User: The target is a colicin from Pseudomonadota. What site does this 65-residue minibinder occupy on it?

Target: MRTLPDWLVLCVWHALIGEIYPAIRAIALSLSDDRKLFICYYLDRHPKEFDWDSLEVVATNISASIGKEKISYIDIECKFSMGPIGSLDCFGGFAYCRRQYDLWAQMRQMKLSLKSPAECEYRFCRLLQRNQPAP

Starting binder: SRRKRRRKRKIIQALFQEFFKVVIEPEGGVLRITYYFRGRRISYSEYLKRLKAFQPIRRAILKAQ

Modelled complex:
């Protein structure tokens, strides 16, 4: 797995202009040694056809910015994830992270008796589901 | 299958690259971004319009057998 060079990050950021929507929690990238770019959306809900189509648009846009000599192929993935951003596999690095509110501090201020990270994550996910922003 | 979808995505990217090119150049603390369609420079507004027009073609290729 290659490090993410600046030119790639610029191409990805340009393609993301106007394409990020509230359900996207984070976007992670990797560049393989054989010049394959991988782009992963982490969503706060299960992926729908809309999410896959949206990422296909981004991948298509990126292909216009990158010559074949630098990137041979762009692959995509959409995943539902409810864990903290810090626990997500960032592959070669994040291109985008949605602002993460300090919900763990909120849970501690609510004086929840939580003994483990798994219990914190479970309750956080339940709170997020109940308080999911209109659409 | 995933292998078939990956092959279609390669076709889509190759086809798109035949029509569109975007050049991103960092210069003097700013980015210069230039858009081309079939070798002619076009505006960003025109690039977005043609990019939108390409999407039905992409979707059709992905849905083919």
């Amino acid at each position: 797995m290659r490090t993410l060079p600046d030119w790639l990050v610029l191409c990805v950021w340009h393609a993301l202009i106007g394409e990020i929507y509230p359900a996207i929690r984070a976007i992670a990238l990797s560049l393989s040694d054989d010049r394959k770019l991988f782009i992963c959306y982490y969503l706060d809900r299960h992926p729908k056809e809309f999410d896959w189509d949206s990422l296909e648009v981004v991948a298509t846009n990126i292909s216009a910015s990158i010559g074949k000599e630098k990137i041979s192929y762009i692959d995509i993935e959409c995943k539902f994830s409810m864990g903290p951003i810090g626990s997500l596999d960032c592959f070669g690095g994040f291109a985008y992270c949605r602002r993460q509110y300090d919900l763990w501090a909120q849970m501690r201020q609510m004086k929840l008796s939580l003994k483990s990270p798994a219990e914190c994550e479970y309750r956080f996910c339940r709170l997020l589901q109940r308080n999911q922003p209109a659409p | 299958s995933r292998r078939k979808r990956r092959r279609k995505r390669k076709i889509i990217q190759a086809l798109f690259q035949e029509f569109f090119k975007v050049v991103i150049e960092p210069e003097g603390g700013v980015l210069r971004i230039t858009y081309y369609f079939r070798g002619r420079r076009i505006s960003y507004s025109e690039y977005l319009k043609r990019l939108k027009a390409f999407q039905p073609i992409r979707r059709a290729i992905l849905k083919a057998q």

Expert: The site centres on the target helix carrying Asp53, Glu56, Thr60, Ser63 and Ala64, with the following loop, the strand from Tyr73 to Ile76, and His14. The binder meets it with two helices and two strands. All structures and binding outcomes here are computed, not measured.

User: Do V22R, L31F and Y35E together leave binding better or worse than the start?

Expert: Far worse, by prediction. Binder Val22 lay against target Ala64 and Ser65, binder Leu31 touched target Leu10, and binder Tyr35 hydrogen-bonded to target His14. This candidate cannot be placed reliably. New charges on the strands may disrupt that packing, but no single edit can be blamed.

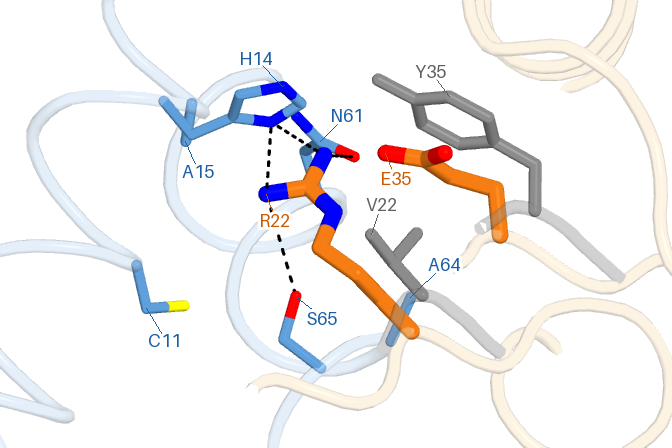
V22R and Y35E near target His14, Ala64 and Ser65, with old side chains gray, new ones orange and target residues blue. Here and below, any dashes link polar atoms that lie close in one sampled model; only those that persist from model to model count as bonds in the text.

User: Does R9L enhance affinity over the running best?

Expert: No, predicted affinity is comparable, so the start stays. In the binder's first helix, Arg9 formed salt bridges with target Glu56 and Asp75. Leucine loses those but rests against target Glu56 and Ile76, while binder Arg5 reaches target Trp52. The new packing may offset the lost charge pairs.

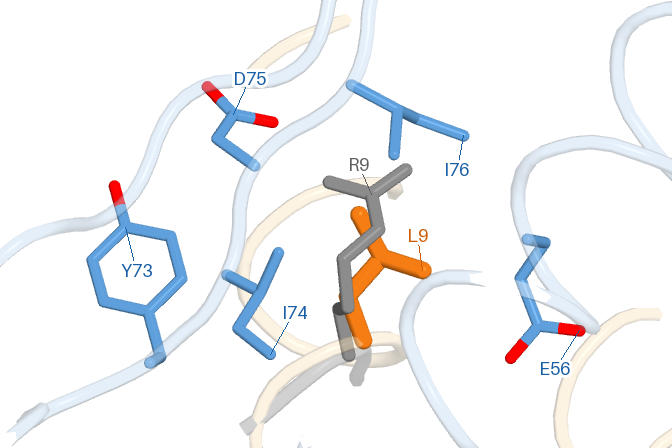
R9L beside target Glu56, Asp75 and Ile76.

User: Would you expect F16A to destabilise the complex?

Expert: No, it is predicted to be greatly stabilised, and this candidate becomes the running best. Binder Phe16, in the first helix, pressed against target Thr60 and Ala64. Alanine only grazes them, and binder Phe20 now reaches Ala64. A small side chain probably lets the helices fit together more comfortably.

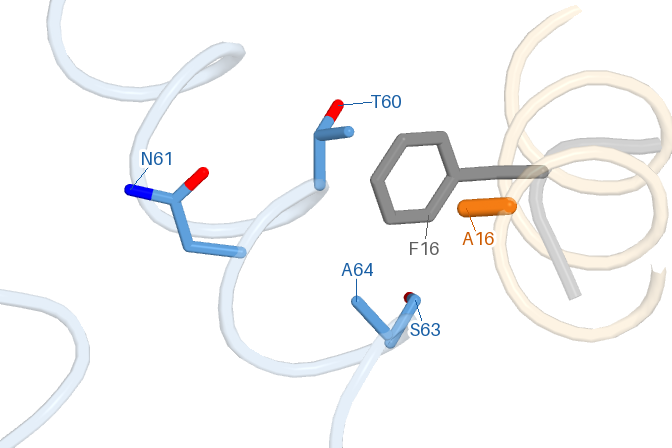
F16A facing target Thr60, Ser63 and Ala64.

User: Where does P56K land relative to the running best?

Expert: Above it in predicted binding, so the edit is kept. Neither residue at this position in the binder's second helix holds a target contact. Elsewhere, binder Ala16 settles against target Ser63 and Ala64, and binder Gln17 bonds to the backbone of target Ile71. Removing proline, which distorts helices, may help indirectly.

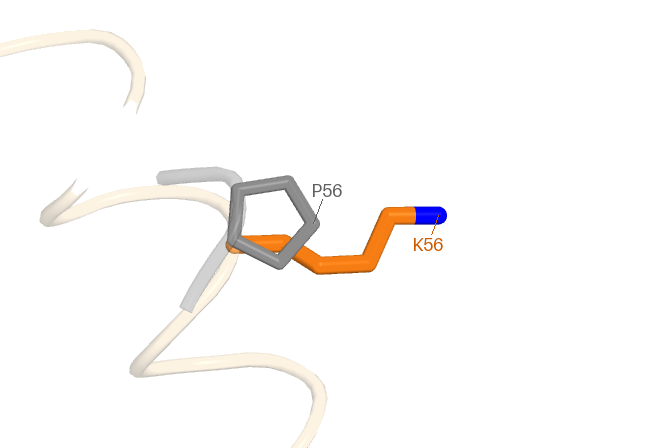
P56K, with no target residue close enough to draw.

User: Is I33R bad news for binding?

Expert: Yes, predicted binding falls sharply. Binder Ile33, on the second strand, leaned on target His14. Arginine bonds to that residue's backbone instead, while binder Lys21 and Val22 lose backbone bonds to the target, and Lys21 loses its salt bridge to target Glu69. The contacts alone don't settle the cause.

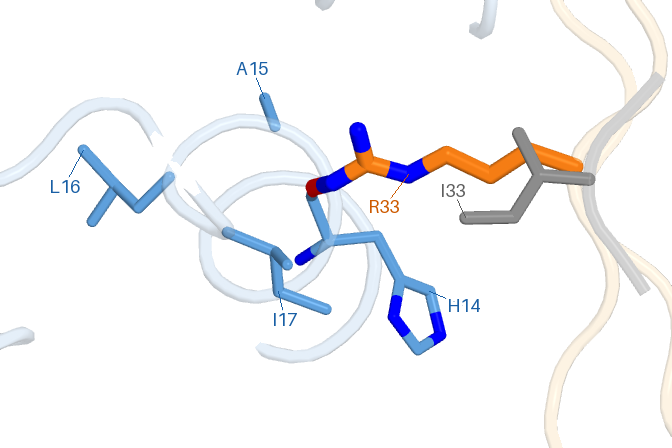
I33R near target His14, with the old binder laid onto the new pose.

User: Does A16T hurt binding?

Expert: Yes, modelled binding suffers badly. Binder Thr16 touches target Ser63 and Ala64 as alanine did, but the neighbouring strand's contacts rearrange, and binder Lys21 lets go of target Glu69. Threonine is larger, branched and less suited to a helix, so it may fit this close approach poorly.

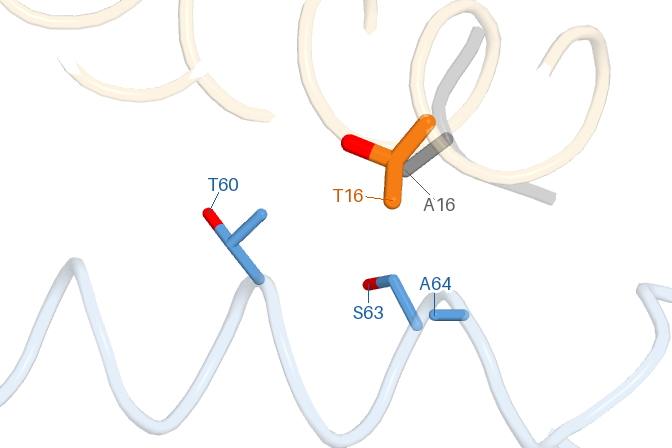
A16T facing target Thr60, Ser63 and Ala64.

User: Do R6K, I33R and Q55H together leave binding better or worse?

Expert: Better, by prediction, and all three carry forward. Binder Lys6 keeps the contact with target Tyr73 but lacks the salt bridge to target Asp75. Binder Arg33 lies against target His14. Binder His55, like the glutamine, touches target Val57 and Thr60 and hydrogen-bonds to Asn61. Since I33R alone does badly, one or both companions presumably compensate, though the contacts don't show how.

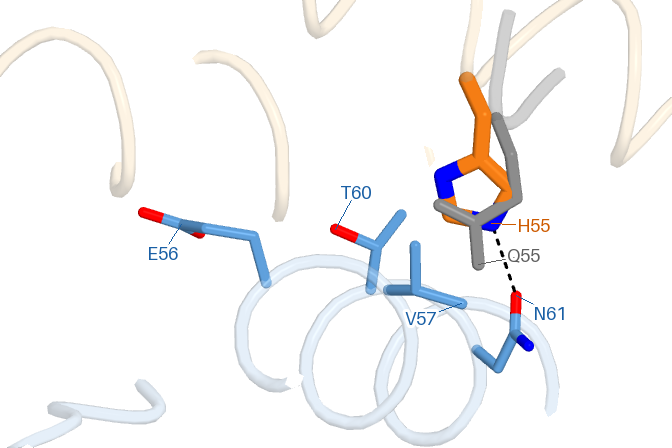
Q55H beside target Val57, Thr60 and Asn61.

User: Does the candidate with A16F, R33I and H55Q show enhanced affinity?

Expert: No, predicted affinity is greatly diminished. Binder Phe16 rests on target Thr60 instead of Ser63 and Ala64, binder Ile33 still meets target His14, and binder Gln55 keeps only target Val57. Restored bulk and the lost bond to target Asn61 are both plausible causes.

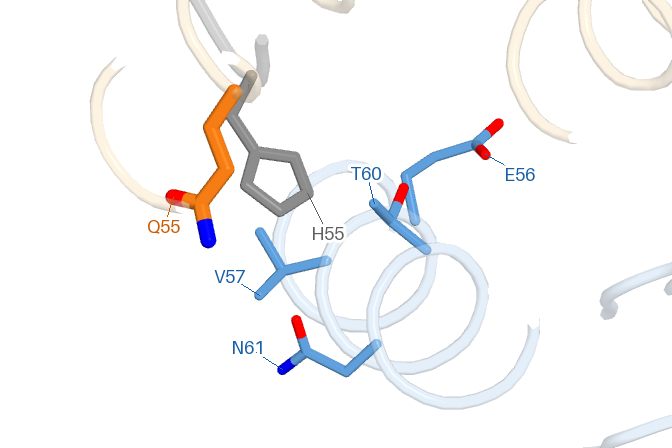
H55Q beside target Val57, Thr60 and Asn61.

User: Would you expect Q17L to destabilise the complex?

Expert: Yes, severely, according to the prediction. Binder Gln17 reaches from the first helix to the target loop, hydrogen-bonding to the backbone of Ile66 and Ile71. Leucine still touches target Ser63 and Lys68, but its side chain cannot form hydrogen bonds, which probably explains the loss.

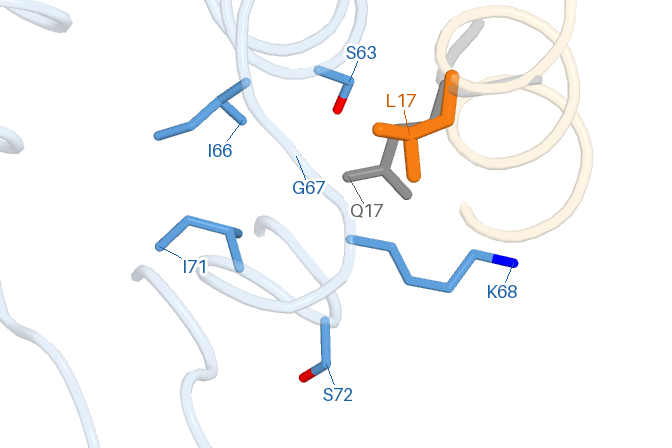
Q17L near target Ser63, Ile66, Lys68 and Ile71.

User: Where does A16F alone land relative to the running best?

Expert: Far below it in computed binding. The ring presses on target Thr60 and Ala64, binder Phe20 loses Ala64, and binder Gln17 trades its bond to target Ile71 for one to Ser63. This largely reverses the earlier gains, suggesting that bulk here displaces useful neighbours.

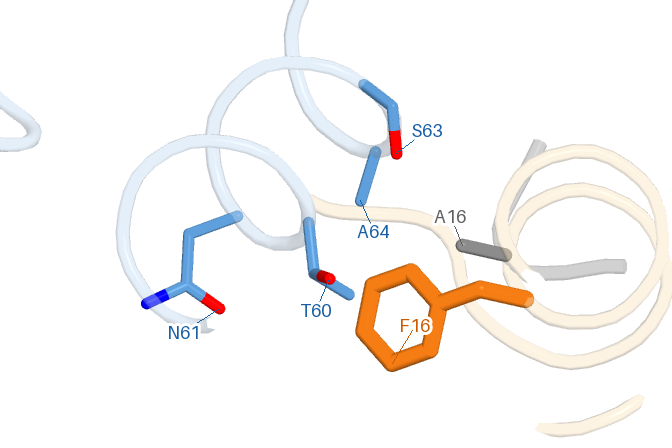
A16F facing target Thr60, Ser63 and Ala64.

User: Are R9Y, A16H and L62Y bad news for binding?

Expert: Yes, very bad news by prediction, and no dependable bound arrangement emerges. Binder Arg9 paired with target Glu56 and Asp75, binder Leu62 also touched Glu56, and binder Ala16 sat against the target helix. Rings may crowd these places, but their separate effects are unknown.

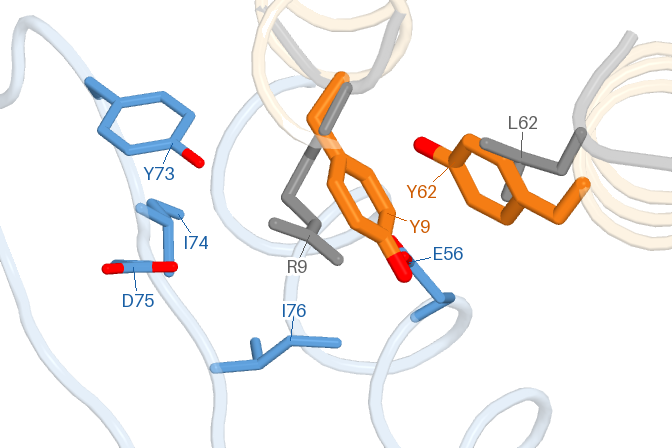
R9Y and L62Y near target Glu56 and Asp75, with the candidate laid onto the earlier design's pose.

User: Does K10D hurt binding?

Expert: Yes, expected binding drops steeply. Binder Lys10 rested on target Tyr73. Aspartate keeps that contact and adds a hydrogen bond, yet neighbouring binder Arg9 loses its salt bridge to target Asp75. A negative charge probably suits this acidic part of the target poorly.

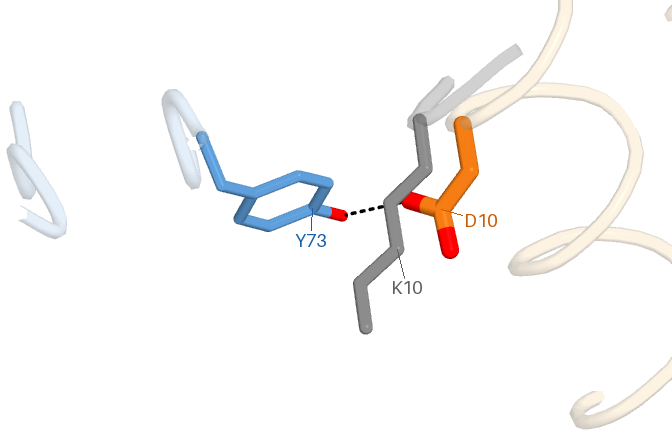
K10D beside target Tyr73.

User: Do R2K, V22A and H55R leave binding better or worse?

Expert: Much worse in the prediction, with the binder's placement uncertain. Binder Arg2 had no lasting target contact, whereas binder Val22 touched target Ser65 and binder His55 bonded to target Asn61. The latter two edits are likelier culprits, though neither is isolated.

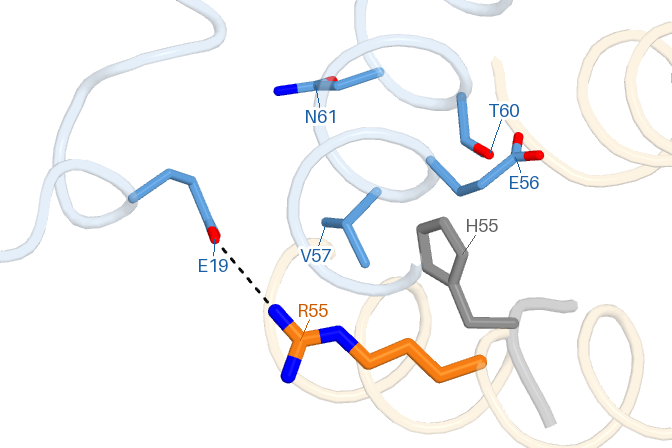
H55R near target Val57, Thr60 and Asn61.

User: Does A16I enhance affinity over the running best?

Expert: No, modelled affinity is much lower. Isoleucine adds target Thr60 to the Ser63 and Ala64 contacts, but binder Phe20 loses Ala64 and binder Gln17 loses target Ile71. As with phenylalanine, extra packing here seems to come at its neighbours' expense.

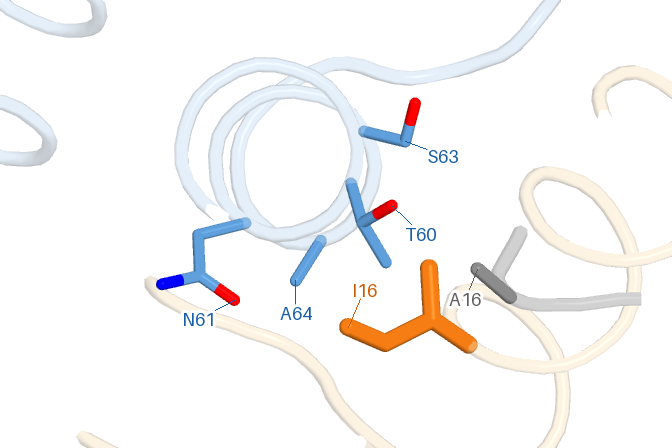
A16I facing target Thr60, Ser63 and Ala64.

User: Would you expect K10E, A14W and R58I to destabilise the complex?

Expert: Yes, it is predicted to be far less stable, and its geometry is unresolved. Binder Lys10 touched target Tyr73, binder Ala14 had no persistent contact, and binder Arg58 paired with target Asp53. Losing positive charge against an acidic surface may matter, though the tryptophan could also contribute.

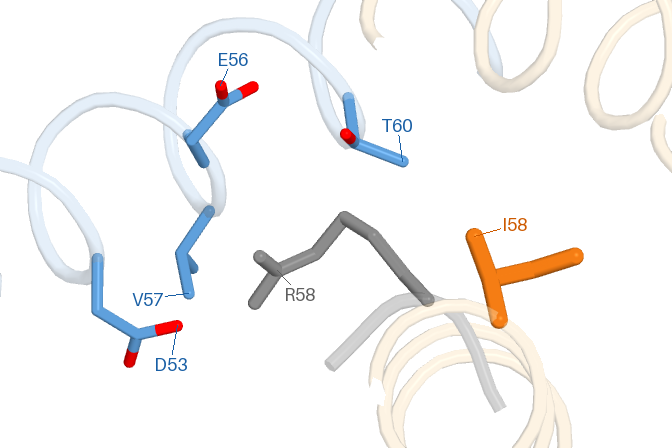
R58I near target Asp53 and Glu56, with the candidate laid onto the earlier design's pose.

User: Where does R9K land relative to the running best?

Expert: Far below it, by prediction. Binder Arg9 bridged target Glu56 and Asp75, bonded to Tyr73 and touched Ile76. Lysine merely brushes Tyr73, and the binder shifts. Charge alone appears insufficient: lysine supplies neither arginine's broad bonding network nor the packing that leucine offers in the starting design.

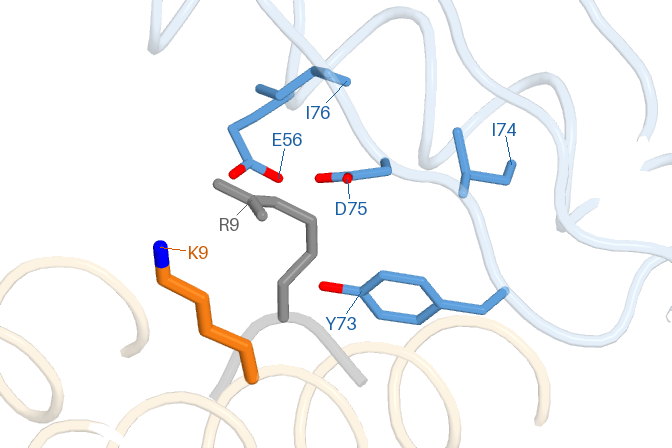
R9K near target Glu56, Tyr73 and Asp75.

User: Are R9L, Q17K and R33I bad news for binding?

Expert: Yes, computed binding is far weaker. Binder Leu9 touches only target Glu56. Binder Lys17 bonds to the backbone of target Ser63 and Ile66 but not Ile71, and binder Ile33 stays on target His14. R9L is tolerated in the starting design, so the other edits or the changed background may be responsible.

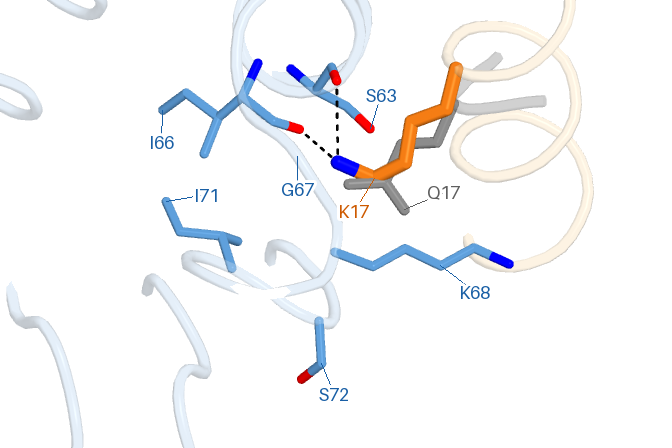
Q17K near target Ser63, Ile66 and Ile71.

User: Do R9N, I12V and F54Y hurt binding?

Expert: Yes, predicted binding suffers greatly. Binder Asn9 hydrogen-bonds to target Glu56 but no longer reaches the target strand. Binder Val12 grazes target Thr60 and binder Tyr54 rests on it, much like their predecessors. That points tentatively to the lost arginine.

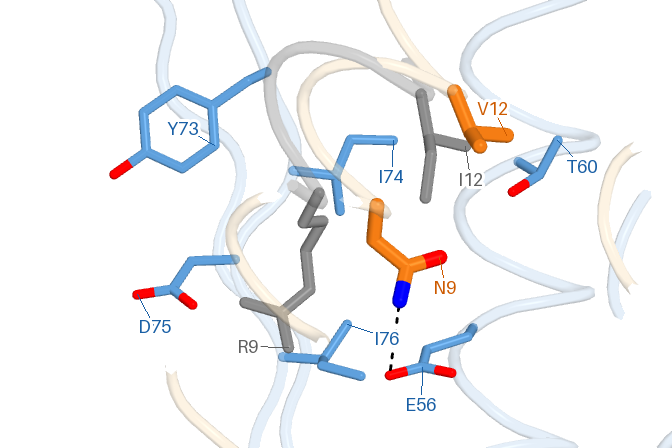
R9N and I12V near target Glu56, Thr60 and Asp75.

User: Which design is best overall?

Expert: The one carrying R6K, F16A, I33R, Q55H and P56K. It is predicted to bind far better than the start, with a confidently modelled interface.

Final binder: SRRKRKRKRKIIQALAQEFFKVVIEPEGGVLRRTYYFRGRRISYSEYLKRLKAFHKIRRAILKAQ

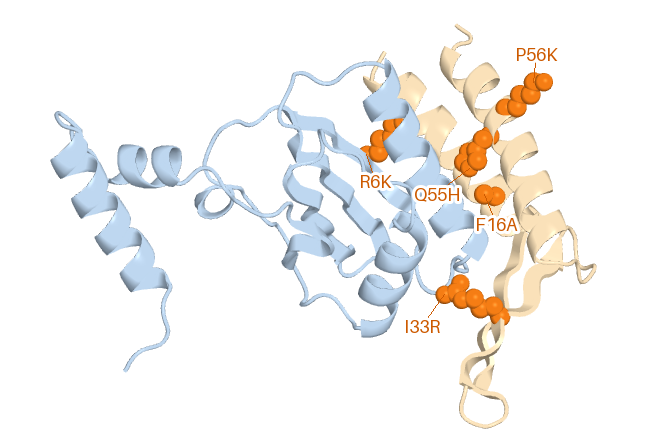
The final complex, with the target pale blue, the binder pale orange and side chains that differ from the start as orange spheres.

User: What does this target want from a binder?

Expert: On the binder's first helix, the predictions favor a tiny Ala16 against target Ser63 and Ala64, Gln13 and Gln17 bonding to the target backbone, Arg9 spanning target Glu56 and Asp75, and Lys10 beside target Tyr73. On the second helix, they favor lysine over proline at 56, in a design where His55 bonds to target Asn61 and binder Arg58 and Arg59 pair with target Asp53. Binder Phe20 and Val22 add nonpolar packing, while binder Arg33 succeeds only alongside other edits. The predictions argue against larger side chains at binder position 16, leucine at 17, acid at 10, and treating lysine as a substitute for Arg9.